Designing a minibinder against Actinomadura pyridoxamine 5'-phosphate oxidase

The binder covered a patch of Actinomadura pyridoxamine 5'-phosphate oxidase made mostly of strands and loops, where aromatic side chains lay among serines, charged residues and exposed backbone.

Target sequence: MPGYGILGADEGSGLLPWAWAVERLRAARNFWLCTVRPDGRPHAMPVWGAWSGEELMFSSSVPSRKMVNLRANPNVVVTTEEAEEPVVIEGTAKVVTEPGALQRFIDLVNAKYATGYRVDFLDPVVNATVAVRPQRAFGMRQGDFTGSPTRWSFGT

Starting binder, 66 residues: VSASDLGDFEELAARANRERTEEAISELFDRFDELLARLSAEGSEEARELKDRLKRSMQFYRLLQE

In silico complex, binder last:
């Protein structure tokens, strides 16, 4: 695979920069969220997603299959819905409850999806707000199958 | 149909998500059908934008549950 390396998110050269992926994460309307059931079977479900600047965030009802799965196993995959120029994120999920973060998330959602939800919609008792921190990601341009395939690795 | 009506609809969706009762869910679906019919009949560009928002908000509610 040409150009593949183990570089930081902003260190690529001759490959797709991480900023290319960020633009797509901001623009993509739907994401596939992949989680693992307690019995090991995969689960995939579309989510609305918003890029916070560092993490991909989404919301789900507390009793949903997504939440049961990711509370038991926080390893998830989130990918943009469009597969010809995909961004595939492998990372860990955490539940966010800090009020300022919830307000920022609902503001991003409303702007991106042209909706008018108030932040009380995200009350943690009934609705979970989740941030996925990337550990690895993959992306590729449709117009350059040999030179553009790029993997990003994110250190702690 | 106005942006305020869509805000009220989104509050009904929040209520249905919070309460999960047949009553709250039925009210949400009934209001969705009513607003969809009215917006489809109006035909203006604003009505098309509000119709899209209505559909997006309902889809969001539905996906939250899964």
């Amino acid at each position: 695979m040409p150009g593949y390396g183990i570089l930081g998110a902003d260190e690529g050269s001759g490959l797709l920069p991480w900023a290319w992926a960020v633009e797509r994460l901001r623009a993509a309307r739907n994401f596939w969220l992949c989680t693992v059931r307690p019995d090991g079977r995969p689960h995939a479900m579309p989510v609305w997603g918003a890029w916070s600047g560092e993490e991909l965030m989404f919301s789900s009802s507390v009793p949903s299959r997504k939440m049961v799965n990711l509370r038991a196993n926080p390893n998830v995959v989130v990918t943009t819905e469009e597969a010809e120029e995909p961004v595939v994120i492998e990372g860990t999920a955490k539940v966010v409850t800090e009020p300022g973060a919830l307000q920022r998330f609902i503001d991003l959602v409303n702007a991106k999806y042209a909706t008018g939800y108030r932040v009380d919609f995200l009350d943690p008792v009934v609705n979970a707000t989740v941030a996925v921190r990337p550990q690895r990601a993959f992306g590729m341009r449709q117009g350059d199958f040999t030179g553009s395939p790029t993997r990003w690795s994110f250190g702690t | 149909v106005s942006a305020s009506d869509l805000g009220d609809f989104e509050e009904l969706a929040a209520r249905a998500n919070r309460e999960r009762t047949e009553e709250a869910i039925s009210e949400l679906f009934d209001r969705f059908d009513e607003l969809l019919a009215r917006l489809s009949a109006e035909g203006s560009e604003e009505a098309r934008e509000l119709k899209d928002r209505l559909k997006r908000s309902m889809q969001f509610y539905r996906l939250l549950q899964e």

The binder met this surface mainly through helices 1 and 3. All structures and outcomes here were computed, and none was tested experimentally. Each variant was compared with the parent, the best design so far, and its replacements were carried forward only if it became the new parent.

The first variant, R56P/F60S, changed helix 3. R56 had touched target W48 and hydrogen-bonded to the backbone of target Y113 and A114, while F60 had nestled among target W48, Y117 and F121. The bottom line was much poorer predicted binding. No reliable bound arrangement emerged. Proline may have distorted the helix, and serine probably left the aromatic pocket empty.

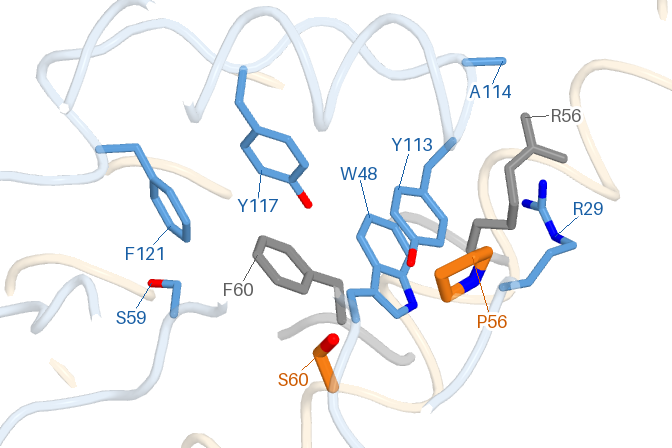
R56P/F60S laid onto the parent's pose near target W48, Y117 and F121, with old side chains gray, new ones orange and target residues blue. The close-ups each come from a single predicted structure, whose polar contacts are dashed; the discussion ignores those that don't recur across predictions.

G43P/L63Q altered a loop glycine with no steady target contact and a helix 3 leucine resting on target P46. Set against the parent, this variant was at a disadvantage in predicted binding. Q63 kept the backbone hydrogen bond to target K66 but no longer packed against the proline, suggesting that a polar amide suited this nonpolar spot poorly.

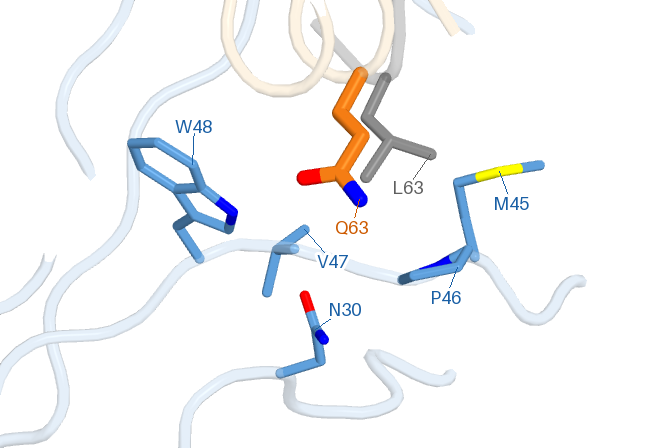
L63Q beside target N30, P46 and W48.

In E11N/R56W, helix 1 gave up a glutamate that had formed a salt bridge with target R118, and helix 3 the arginine beside target W48. Predicted affinity decreased relative to the parent. N11 only grazed target R118, and W56 lay against target R29 and W48 without arginine's hydrogen bonds. The added packing apparently did not repay the lost polar contacts.

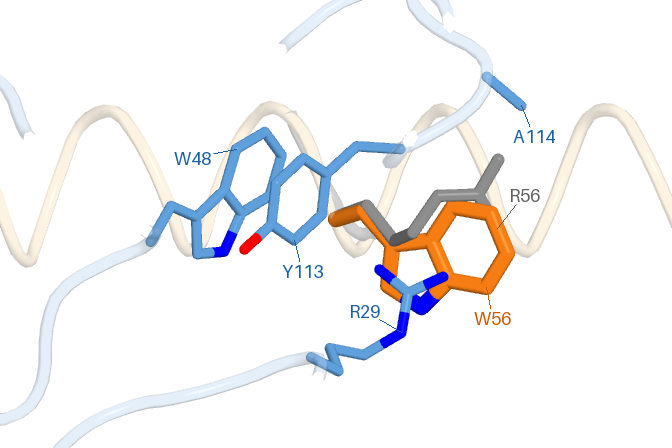
R56W with target R29, W48, Y113 and A114.

R20G/L64S removed a loop arginine that had touched target P63 and bonded to the backbone of target V126, along with a helix 3 leucine seated against target S59, S60 and F121. The modelled complex seemed far more loosely bound. G20 made no steady contact, and binder S64 kept only its backbone hydrogen bonds, so lost side-chain packing at either site could have been responsible.

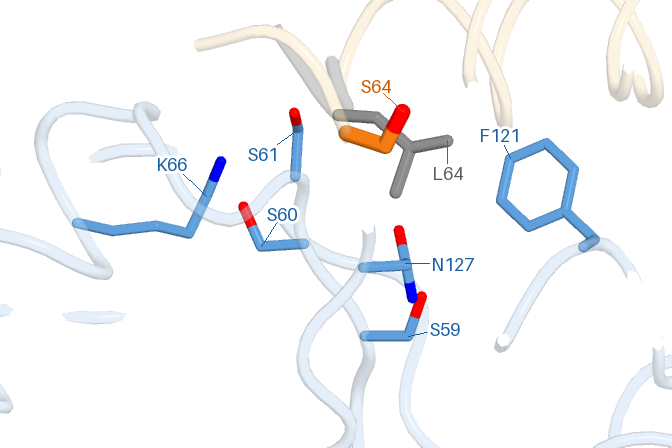
L64S among target S59, S60, S61 and F121.

R53V/E66F replaced a helix 3 arginine lying against target A114 and T115, and the terminal glutamate, which had touched target M45 and bonded backbone to backbone with target R65. The net prediction was much poorer binding. The binder could not be placed with confidence, leaving no contacts to explain the loss.

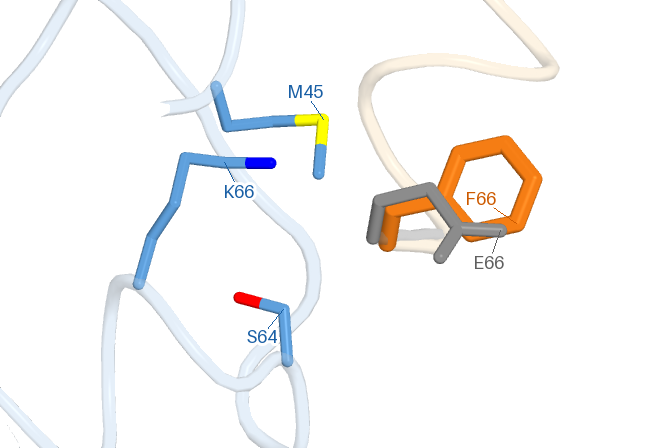
E66F near target M45, S64 and K66.

E10K/R53E reversed two charges facing one target loop. E10, in helix 1, had lain along target T115, G116 and Y117, hydrogen-bonding to the glycine's backbone, and R53 had touched target A114 and T115. In predicted binding, the advantage went heavily to the parent. The variant's placement was uncertain. Lysine cannot accept a hydrogen bond as glutamate does, which may have contributed.

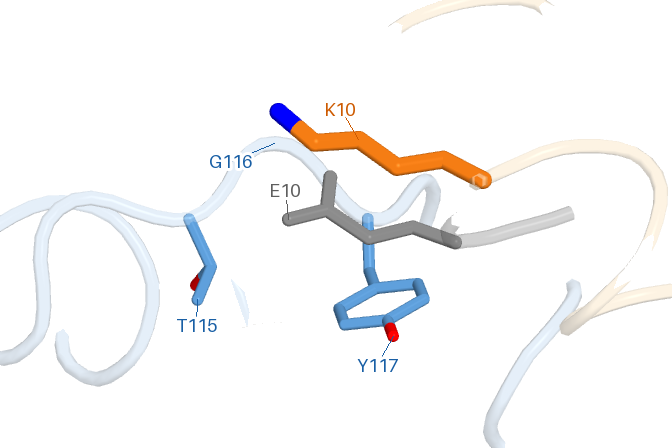
E10K alongside target T115, G116 and Y117.

F60E/L64S changed the phenylalanine in the target's aromatic pocket and the leucine beside target S59, S60 and F121. Computed affinity fell far below the parent's, and no dependable pose was found. Burying a carboxylate among aromatic rings is costly, and shortening the leucine probably removed further hydrophobic support.

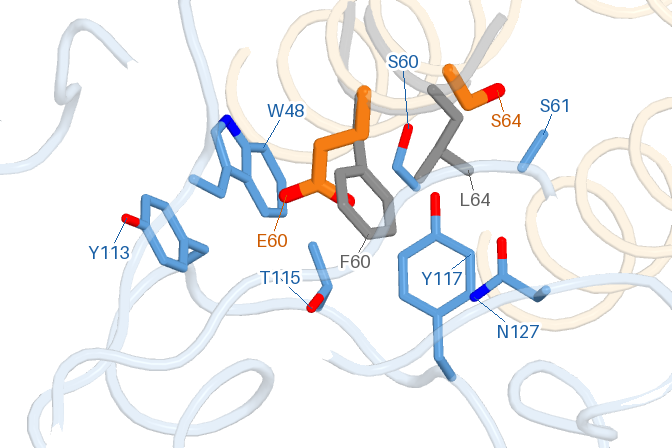
F60E/L64S laid onto the parent's pose near target W48, S60, S61 and Y117.

R18M/F60M put methionine in place of a helix 1 arginine touching target V126 and of the ring held by target W48, Y117 and F121. The predicted complex seemed much more loosely bound, with no settled geometry. Methionine is hydrophobic, so the pocket may have needed a ring's shape too, although R18M could have shared the blame.

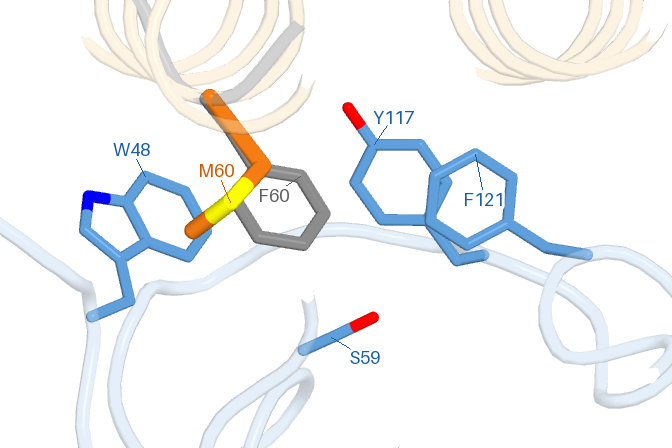
F60M superimposed on the parent's pose among target W48, Y117 and F121.

E10W/E66H exchanged the glutamate bonded to target G116 and the one resting on target M45. The upshot was poorer predicted binding. H66 kept the old contacts and added a backbone hydrogen bond to target K66. W10 still lay along the target loop but lost the hydrogen bond, a plausible cause, though nearby contacts of binder R53 and R56 also shifted.

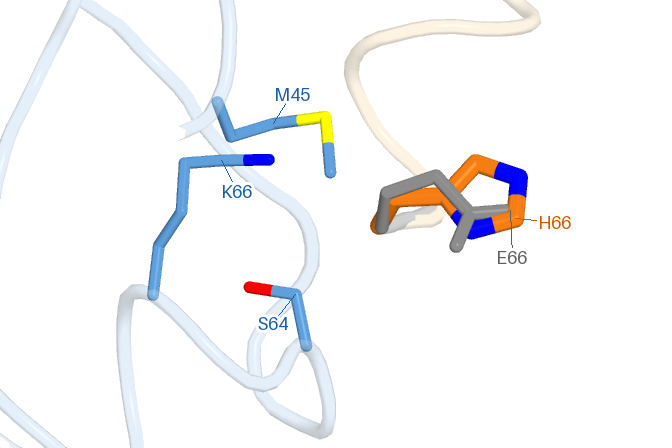
E66H beside target M45, S64 and K66.

F60V/L64Q placed a small branched residue where the ring had met target W48, Y117 and F121, and an amide where leucine had met target S59, S60 and F121. The parent held a large advantage in computed binding. No trustworthy pose remained, perhaps because valine underfilled the pocket and glutamine was too polar for its seat.

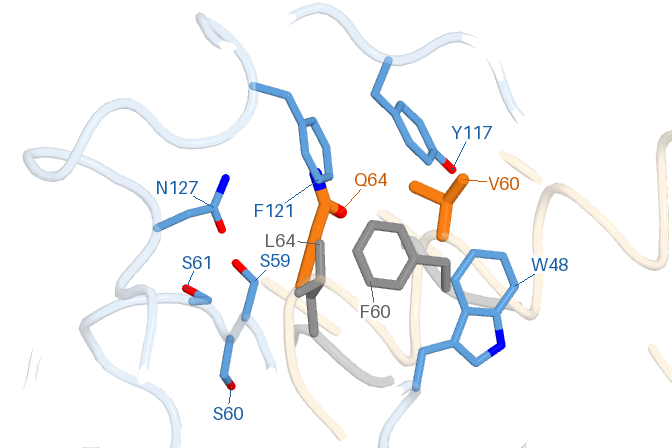
F60V/L64Q with target W48, S59, S60, Y117 and F121.

E11A/L63W removed the glutamate paired with target R118 and enlarged the leucine on target P46. Predicted affinity increased, and this variant became the parent. W63 spread across target N30, P46 and W48 while keeping its backbone bond to target K66, whereas A11 hardly reached target R118. The broad indole probably covered surface that leucine had left open. The salt bridge proved dispensable here, perhaps because E11 had also been repelled by target D120.

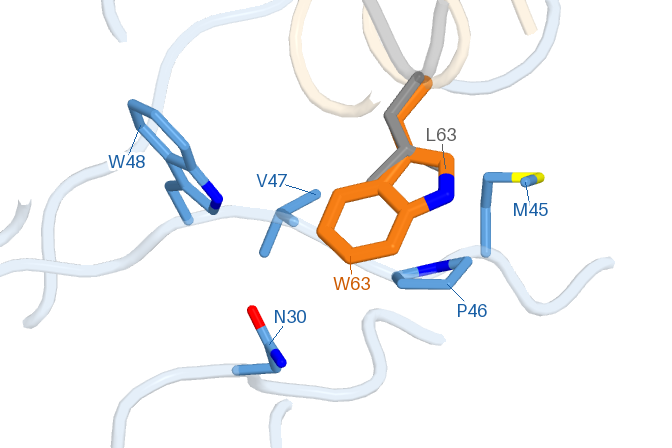
L63W with target N30, P46, V47 and W48.

A13V/F60W enlarged a helix 1 alanine that had no steady contact and the phenylalanine among target W48, Y117 and F121. The modelled complex seemed more tightly bound, so both replacements passed into a new parent. V13 now reached target Y117, and W60 kept the same aromatic partners. A larger ring may have filled the pocket better while valine extended the hydrophobic contact, but their contributions could not be separated.

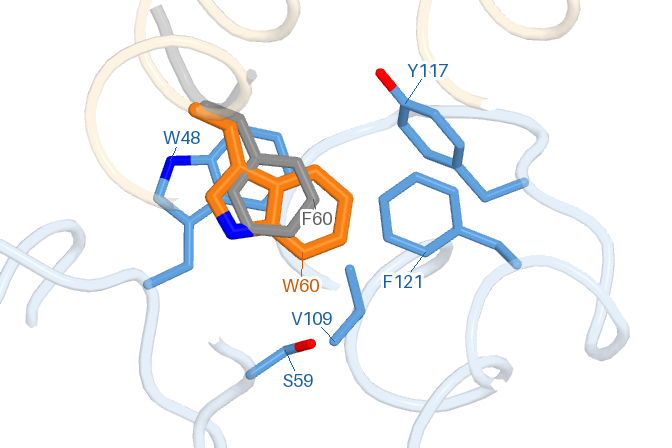
F60W among target W48, V109, Y117 and F121.

R56K/W63R changed the arginine bonded to the backbone of target Y113 and the tryptophan that by now covered target N30, P46, V47 and W48. The verdict was much poorer predicted binding. K56 touched target W48 but lost the hydrogen bond. R63 bonded to target N30 and still touched target P46, yet left target V47 and W48, consistent with a patch that preferred a broad nonpolar face.

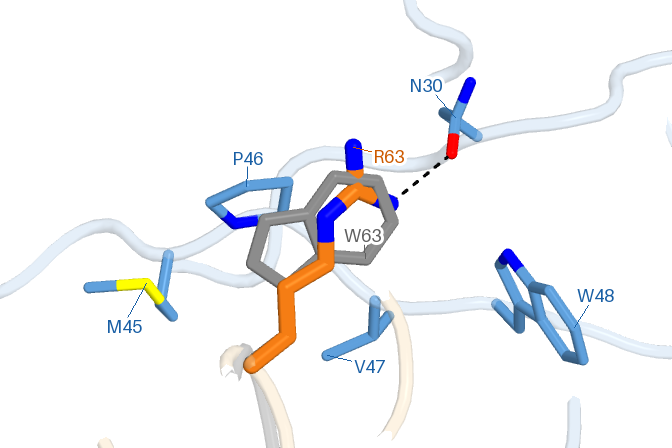
W63R beside target N30, P46, V47 and W48.

L64E/E66K put a charge in place of the leucine against target S59, S60 and F121, and reversed the charge beside target M45. The predicted advantage lay strongly with the parent. The variant had no well-defined position on the target, and the cost of stripping water from a glutamate in the leucine's seat was one likely reason.

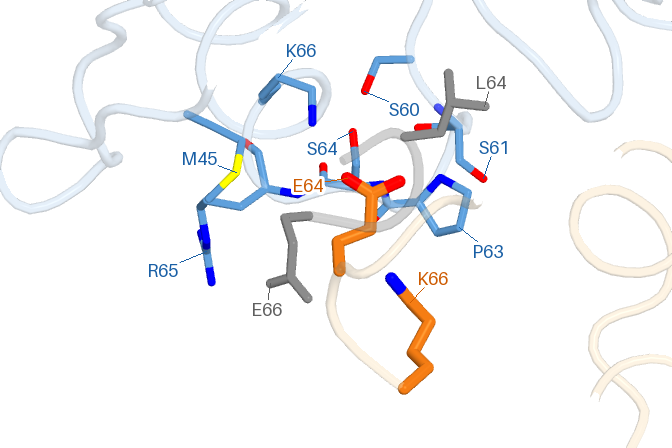
L64E/E66K laid onto the parent's pose near target M45, S60, S61, R65 and K66.

E10L/L64P replaced the glutamate bonded to target G116 and the leucine whose backbone had hydrogen-bonded to target S60 and S61. Expected affinity dropped steeply relative to the parent, and no convincing complex was obtained. Proline may have bent the end of helix 3 away from those serines, while a leucine side chain at position 10 could not hydrogen-bond.

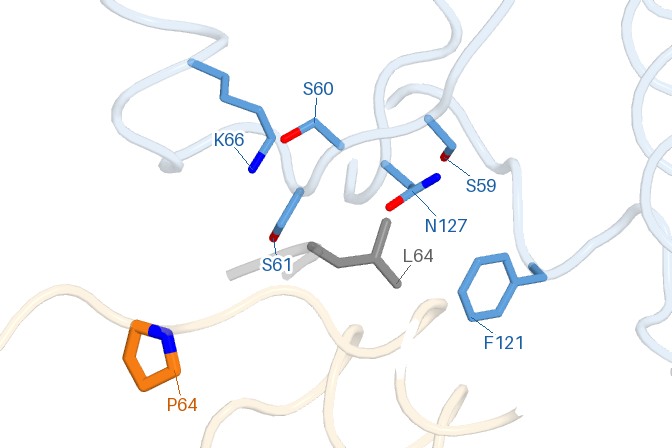
L64P superimposed on the parent's pose beside target S59, S60, S61 and F121.

W60F/E66D restored the smaller ring in the target's aromatic pocket and shortened the glutamate on target M45. The computed complex seemed more loosely bound. F60 kept the same partners, and D66 added a backbone bond to target K66, but binder E10, R53 and R56 each lost some packing. This fitted the idea that tryptophan seated the binder better, without isolating its effect.

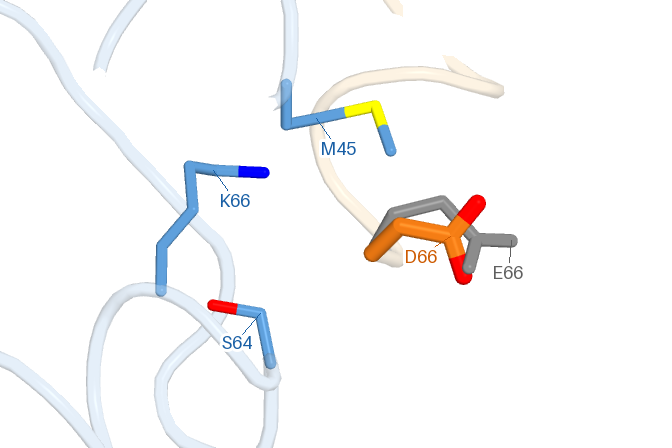
E66D near target M45, S64 and K66.

N17R/Q65R replaced a helix 1 asparagine that had touched target F121 and bonded to target N127, and a helix 3 glutamine that had only brushed target S61 and S64. On balance, predicted binding was poorer. R17 added hydrogen bonds to target S61 and the backbone of target F121, while binder R65 stayed peripheral. However, binder R20 lost its bond to target V126, so the new arginine at 17 may have crowded or repelled its neighbor.

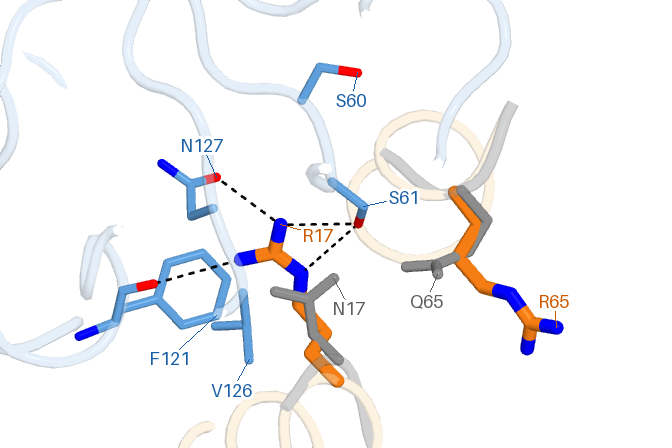
N17R/Q65R with target S61, F121, V126 and N127.

G7L/R56E changed a helix 1 glycine with no steady contact and the arginine that had touched target W48 and bonded to target Y113, close to the like charge of target R29. The advantage in predicted binding went to the variant, which became the parent. E56 formed a salt bridge with target R29, and L7 just grazed target G116. Turning repulsion into attraction probably outweighed the lost contacts, including the bond from binder S57 to target Y117, though replacing glycine may also have steadied helix 1.

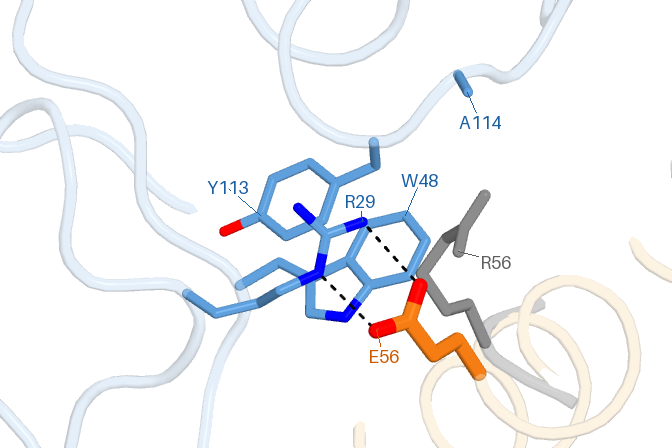
R56E with target R29, W48, Y113 and A114.

The best design overall carried G7L/E11A/A13V/R56E/F60W/L63W. It was predicted to bind far better than the start, with a confidently modelled interface.

Final sequence: VSASDLLDFEALVARANRERTEEAISELFDRFDELLARLSAEGSEEARELKDRLKESMQWYRWLQE

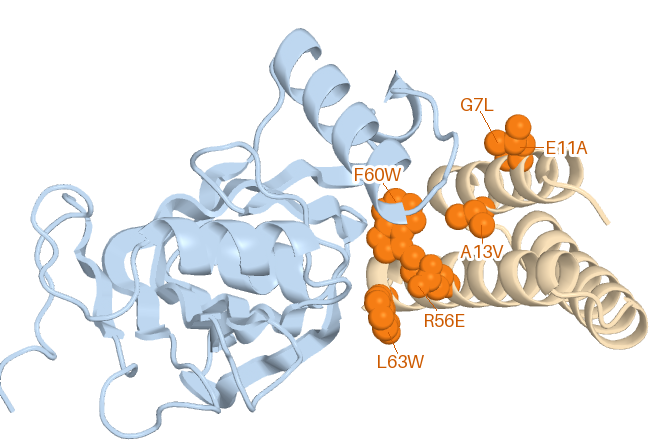
The whole final complex, with the target pale blue, the binder pale orange and side chains that differ from the start as orange spheres.

Because replacements came in pairs, the preferences at single positions remained inferences. The predictions favored an interface carried by hydrophobic residues on helix 3: tryptophan at 60 among target W48, Y117 and F121, tryptophan at 63 across target N30, P46, V47 and W48, and leucine at 64 with its backbone bonded to target S60 and S61. Around that core, they favored glutamate at 56 opposite target R29, glutamate at 10 for the backbone of target G116, and valine at 13 against target Y117, with binder N17, R18, R20, R53 and E66 retained. They disfavored non-aromatic residues at 60, polar or charged ones at 63 and 64, proline in helix 3, and a positive charge facing target R29.